Interviewer: A tryptophan sits among leucines and a tyrosine in a helical part of our site on ribonuclease P protein subunit p29, from Phlebotominae.

The target sequence is: MSSKHFICQRKGVSLDDAEMLHDLWSQYAEGFLKQHNINEDNVKSRSDLKDIVQKMELIGAKIEIKKAKCSSIVGTRGIIIMDSKNMLTLVNLAGRVIHLPKIDCVFEMSIGNLTLLVFGKFLTMRIADRCVKTYKNVLSHEL

The starting nanobody is: QVQLVESGGGLVQPGRSLRLSCAASGYTFSDFVMAWYRQAPGKQRELVASIVSERLKGYADSVKGRFTISRDNGKNTVYLQMNSLKPEDTAVYYCNVLFDDYWGQGTQVTVSS

How do they meet?

Designer: Every structure and binding effect here comes from computation, not measurement. Numbering is sequential along each chain, with no antibody scheme. The binder's CDR2 sets Leu56 against that tryptophan, target Trp25, and its neighbours Leu24, Tyr28 and Glu57. In CDR3, binder Phe99 lies among target residues including Val13, Ala18, Leu21 and Ile81.

Interviewer: What happens if we swap the binder's glycine 58 to valine and aspartate 100 to tyrosine?

Designer: That mutant ranks far lower than the start. Gly58 in CDR2 originally grazes target Leu24, and Asp100 in CDR3 forms a salt bridge with target Arg10. Tyrosine cannot keep that charge pairing, but no reliable pose emerges to show which swap matters.

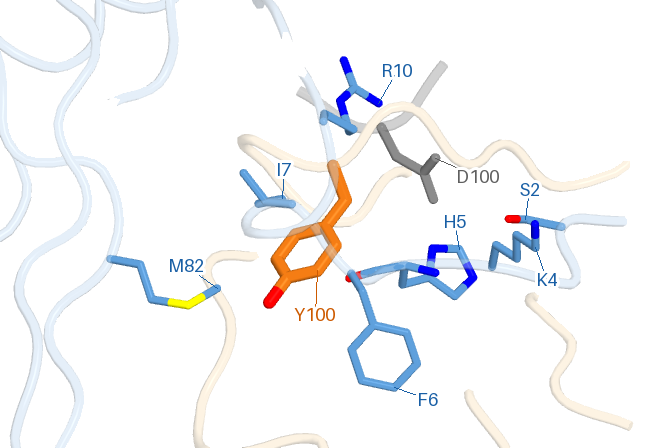
Aspartate 100 to tyrosine is overlaid on the earlier pose, with the old side chain gray, the new one orange and target residues, including Arg10, blue. Only one of the repeated predictions is pictured each time, with dashes for its possible hydrogen bonds; the description keeps to bonds found in a majority of the models.

Interviewer: And leucine 56 to lysine with lysine 57 to threonine?

Designer: It underperforms badly in silico and cannot be placed with confidence. Binder Lys57 only brushes target Leu24, so the likelier cost is putting a charge in Leu56's largely hydrophobic surroundings.

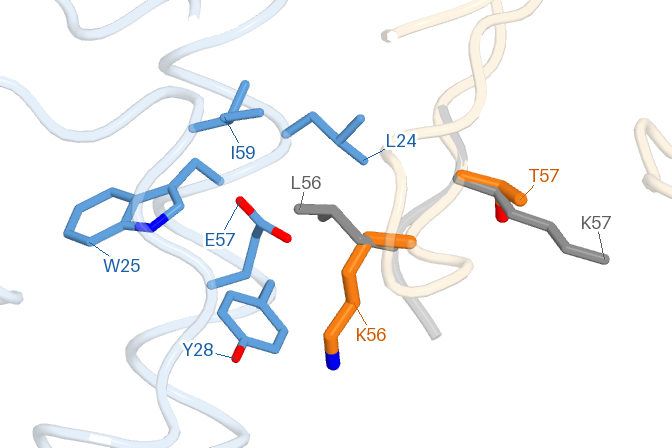
Leucine 56 to lysine and lysine 57 to threonine are overlaid on the earlier pose beside target Leu24, Trp25 and Tyr28.

Interviewer: What about arginine 55 to asparagine with leucine 56 to alanine?

Designer: The pair is predicted to be very harmful, again with no dependable pose. Binder Arg55 hardly reaches target Tyr28, whereas alanine would probably leave much of Leu56's space empty.

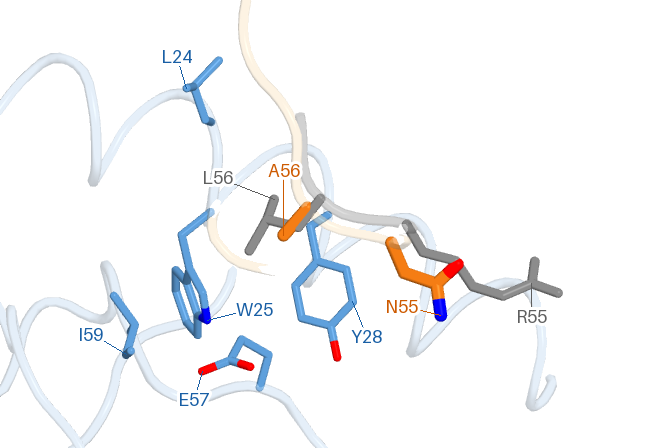
Arginine 55 to asparagine and leucine 56 to alanine appear with target Trp25 and Tyr28.

Interviewer: Phenylalanine 32 to valine with aspartate 100 to serine?

Designer: This outperforms the start in silico and becomes the incumbent, the design we build on. In CDR1, Phe32 rests on target Met82, which Val32 only skims. Ser100 gives up the Arg10 salt bridge. The pose shifts: binder Leu98 leaves target Leu21, and Phe99 gains a backbone hydrogen bond with target Cys8. Smaller side chains may let the loops settle differently, though neither swap can be credited alone.

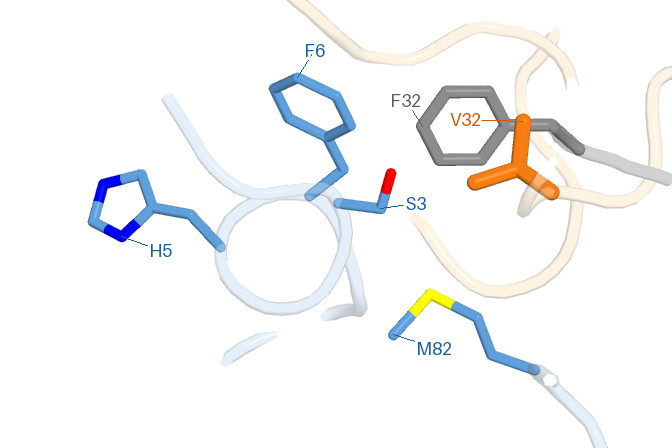
Phenylalanine 32 to valine is shown near target Ser3, Phe6 and Met82.

Interviewer: Glycine 26 to leucine with leucine 56 to tyrosine?

Designer: It ranks lower than the incumbent. Leu26 in CDR1 meets target Phe6, while Tyr56 keeps leucine's partners and hydrogen-bonds to the target's Ile59 backbone. However, binder Asp31 loses its salt bridge to target Arg126, and binder Val52 loses Ile59. The added bulk may displace existing contacts.

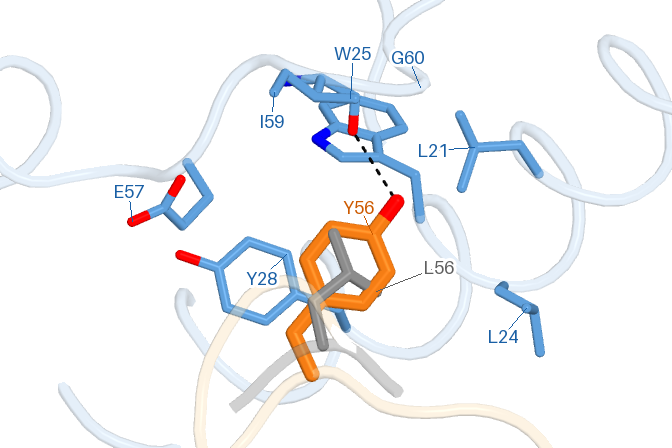
Leucine 56 to tyrosine is drawn with target Trp25, Tyr28 and Ile59.

Interviewer: How about glycine 58 to aspartate and tyrosine 102 to tryptophan?

Designer: The mutant underperforms in silico. Trp102 in CDR3 extends tyrosine's contact with target Phe6 to Lys4 and His5, while framework Val2 loses Phe6. Asp58 presses against target Leu24, and a carboxylate beside a hydrocarbon may outweigh the gains.

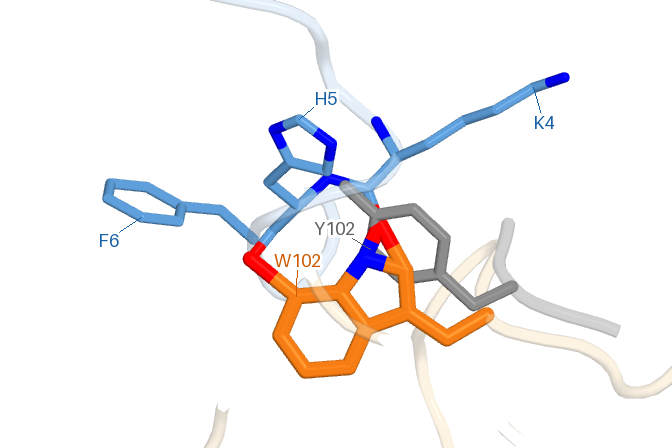
Tyrosine 102 to tryptophan appears beside target Lys4, His5 and Phe6.

Interviewer: Aspartate 31 to leucine with glycine 58 to tryptophan?

Designer: That ranks much lower. In CDR1, Leu31 still meets target Ser84 but forfeits aspartate's hydrogen bond to Ser3 and salt bridge to Arg126. Trp58 covers target Met20 and Leu24, yet binder Phe99 loses its bond to target Cys8. The new packing apparently fails to repay those polar losses.

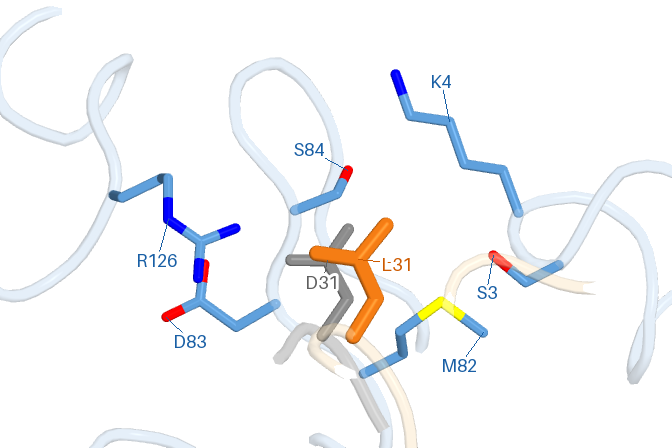
Aspartate 31 to leucine is shown with target Ser3, Ser84 and Arg126.

Interviewer: What does leucine 56 to isoleucine do alone?

Designer: It is predicted to be helpful, and we carry it forward. Ile56 keeps target Leu24, Tyr28 and Glu57 but leaves Trp25, while binder Val32 settles onto target Met82. Branching nearer the backbone may improve the fit while preserving size and hydrophobicity.

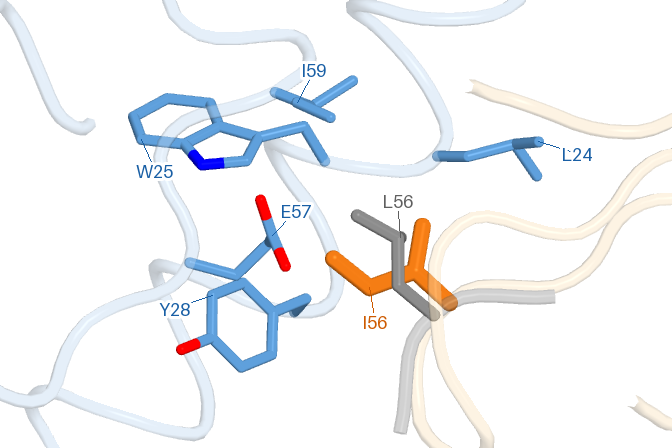
Leucine 56 to isoleucine is drawn among target Leu24, Trp25, Tyr28 and Glu57.

Interviewer: Methionine 34 to leucine with isoleucine 56 to arginine?

Designer: This underperforms heavily in silico. Position 34 in CDR1 makes no lasting contact either way. Arg56 gains a salt bridge to target Glu57 and a hydrogen bond to the Ile59 backbone, but abandons Leu24. Polar bonds seem a poor substitute for hydrophobic fit here.

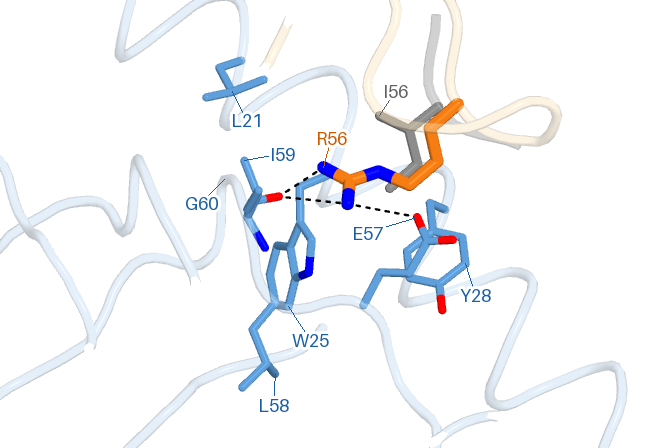
Isoleucine 56 to arginine appears with target Tyr28, Glu57 and Ile59.

Interviewer: Threonine 28 to asparagine with leucine 98 to methionine?

Designer: The mutant ranks higher and takes over as incumbent. In CDR1, Asn28 drops threonine's contact with target Arg126. In CDR3, flexible Met98 lies against target Asp17, which leucine scarcely reaches. Binder Val2 also gains target Ile7, and binder Arg55 hydrogen-bonds to target Gln35. Either swap could be responsible.

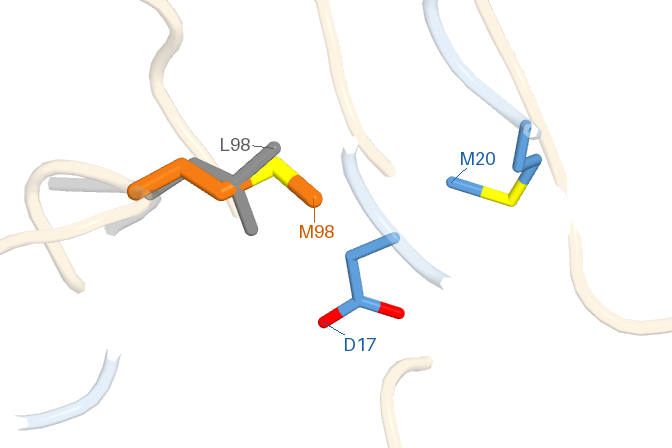
Leucine 98 to methionine is shown beside target Asp17 and Met20.

Interviewer: And valine 32 to methionine with tyrosine 102 to arginine?

Designer: Together they are predicted to be harmful. Met32 adds target Ser3 and Phe6 to its Met82 contact, and Arg102 trades target Ile7 for Phe6. Binder Val2 and Tyr27 make the same trade, and Asp31 loses the incumbent's backbone hydrogen bond with target Asp83. That rearrangement may be the cost.

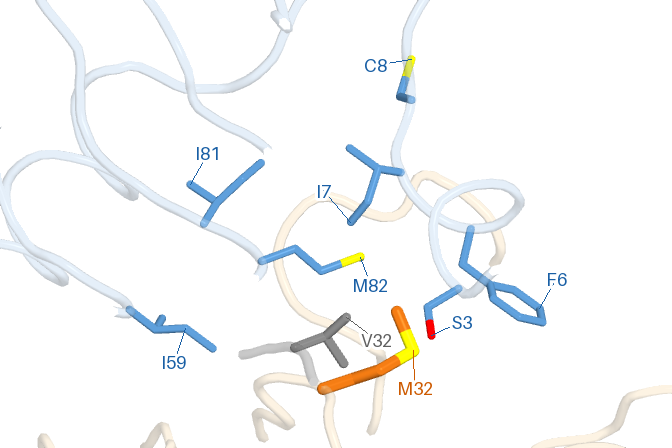
Valine 32 to methionine is drawn near target Ser3, Phe6 and Met82.

Interviewer: Valine 33 to isoleucine with isoleucine 56 to lysine?

Designer: It ranks far below the incumbent, where Val33 in CDR1 touches target Leu21 and Ile56 fills the Leu24 patch. With no trustworthy pose for the mutant, I can only suspect the lysine's charge.

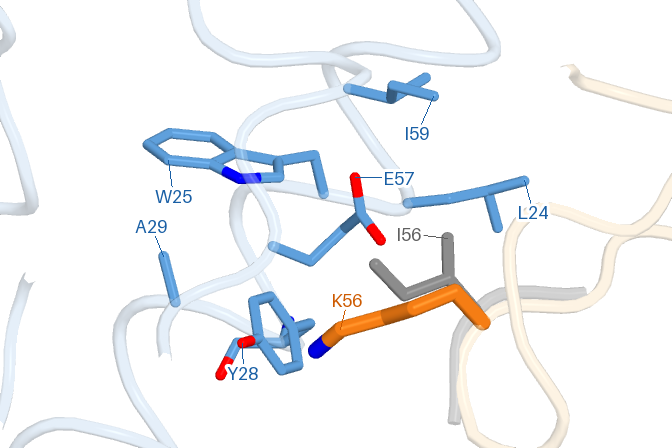
Isoleucine 56 to lysine is overlaid on the earlier pose beside target Leu24 and Tyr28.

Interviewer: Tyrosine 27 to valine with arginine 55 to histidine?

Designer: These are predicted to be harmless, ranking about level, so the incumbent stays. Val27 in CDR1 loses target Ile7. His55 keeps target Tyr28 without the Gln35 hydrogen bond, and binder Ile56 picks up target Trp25. The lost contacts appear dispensable or compensated.

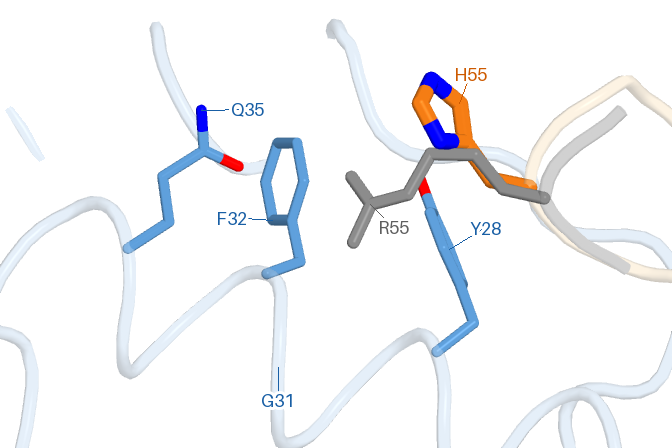
Arginine 55 to histidine appears with target Tyr28 and Gln35.

Interviewer: What about valine 52 to methionine by itself?

Designer: It underperforms sharply in silico. Val52 in CDR2 touches target Glu57 and Ile59, but methionine keeps only Ile59. The binder shifts, its Val2 and Tyr27 leave target Ile7, and the backbone bond to target Asp83 breaks. The longer side chain probably lacks room.

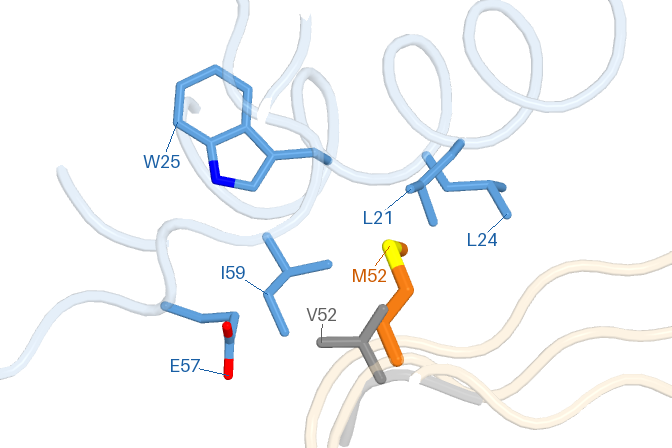
Valine 52 to methionine is shown with target Glu57 and Ile59.

Interviewer: Valine 33 to leucine with isoleucine 56 to glutamine?

Designer: That mutant ranks far lower. Leu33 retains target Leu21. Gln56 hydrogen-bonds to the target's Ile59 backbone but loses Leu24, and the shifted pose lacks the Asp83 bond. An amide seems ill suited to this oily patch.

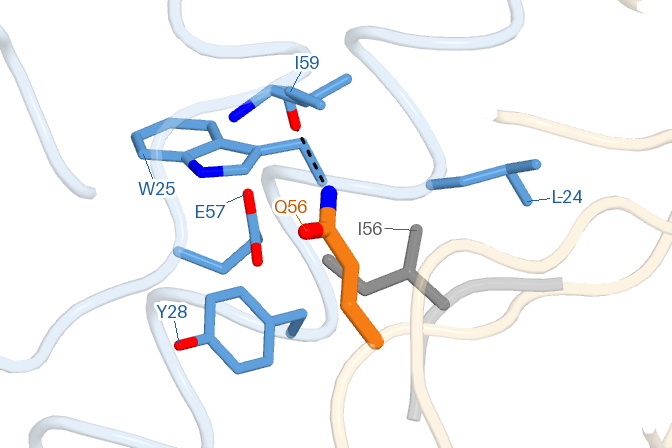
Isoleucine 56 to glutamine is drawn with target Leu24, Tyr28 and Ile59.

Interviewer: Valine 32 to isoleucine with isoleucine 56 to lysine?

Designer: The combination is predicted to be strongly harmful. Its pose is too uncertain to say what becomes of the contacts with target Met82 and Leu24. Lys56 now fares badly with three different partners, which points to the lysine without isolating it.

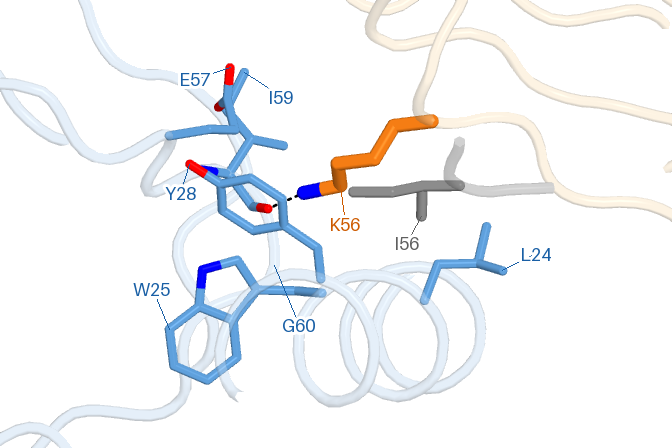
Isoleucine 56 to lysine appears among target Leu24, Trp25, Tyr28 and Glu57.

Interviewer: How does aspartate 31 to serine fare?

Designer: It ranks about the same, and the incumbent keeps aspartate. Ser31 preserves the backbone hydrogen bond with target Asp83 and the contact with Ser84, while binder Asp101 gains a hydrogen bond to target Gln9. In this pose, the backbone at position 31 may matter more than the charge.

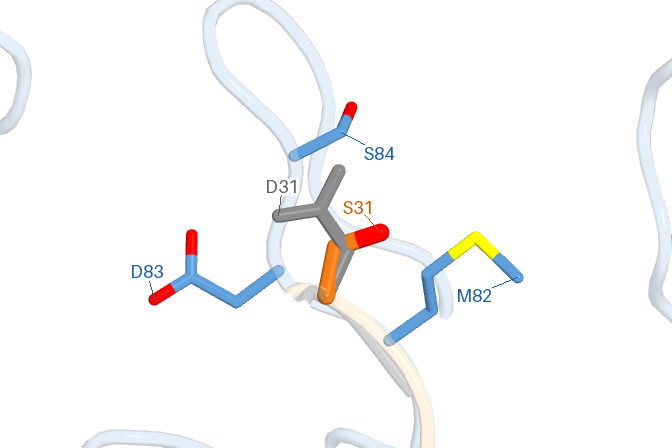
Aspartate 31 to serine is shown beside target Met82, Asp83 and Ser84.

Interviewer: Isoleucine 56 to valine with lysine 57 to tryptophan?

Designer: It underperforms by a wide margin in silico. Val56 keeps target Tyr28 and Glu57 but loses Leu24, which Trp57, like lysine, merely grazes. The pose moves and the Asp83 bond disappears. Valine may be too short, though the bulky tryptophan could contribute.

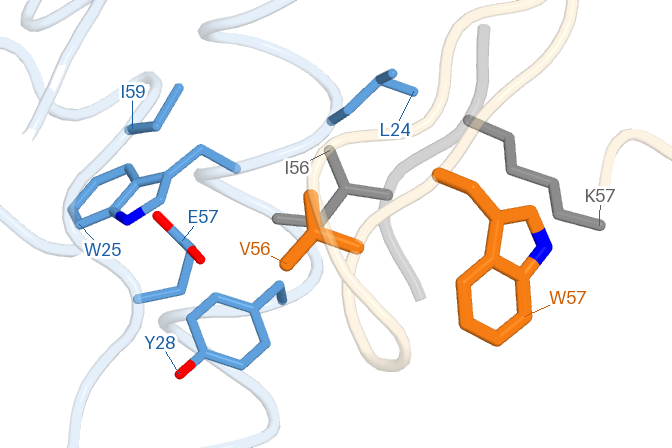
Isoleucine 56 to valine and lysine 57 to tryptophan appear with target Leu24, Tyr28 and Glu57.

Interviewer: Which design comes out on top?

Designer: The one carrying threonine 28 to asparagine, phenylalanine 32 to valine, leucine 56 to isoleucine, leucine 98 to methionine and aspartate 100 to serine. It ranks far higher than the start, with a confidently predicted interface.

Its sequence is: QVQLVESGGGLVQPGRSLRLSCAASGYNFSDVVMAWYRQAPGKQRELVASIVSERIKGYADSVKGRFTISRDNGKNTVYLQMNSLKPEDTAVYYCNVMFSDYWGQGTQVTVSS

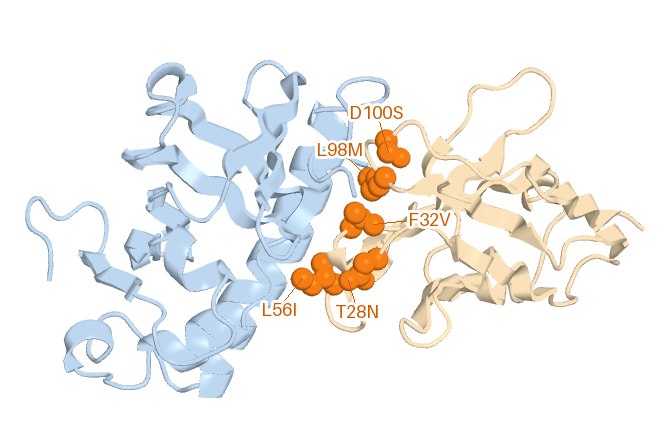
The whole final complex shows the target in pale blue and the binder in pale orange, with side chains that differ from the start as orange spheres.

Interviewer: So what does this target want from a binder?

Designer: The predictions favor a medium-sized hydrophobic side chain at binder position 56, isoleucine over leucine, against target Leu24, Tyr28 and Glu57. Beside it they favor compact Val52 against target Glu57 and Ile59. In CDR3, aromatic Phe99 spans target Val13, Asp17, Ala18, Leu21 and Ile81, although no mutant tests it. In CDR1, aspartate or serine at 31 supports the backbone bond to target Asp83. Small residues at 32 and 100 are favored as a pair, as are Asn28 and Met98.

They disfavor methionine at 52 and, on evidence from paired swaps only, replacing Gly58 or making position 56 charged, polar or shorter. A new salt bridge or hydrogen bond there does not appear worth giving up the hydrophobic fit against target Leu24.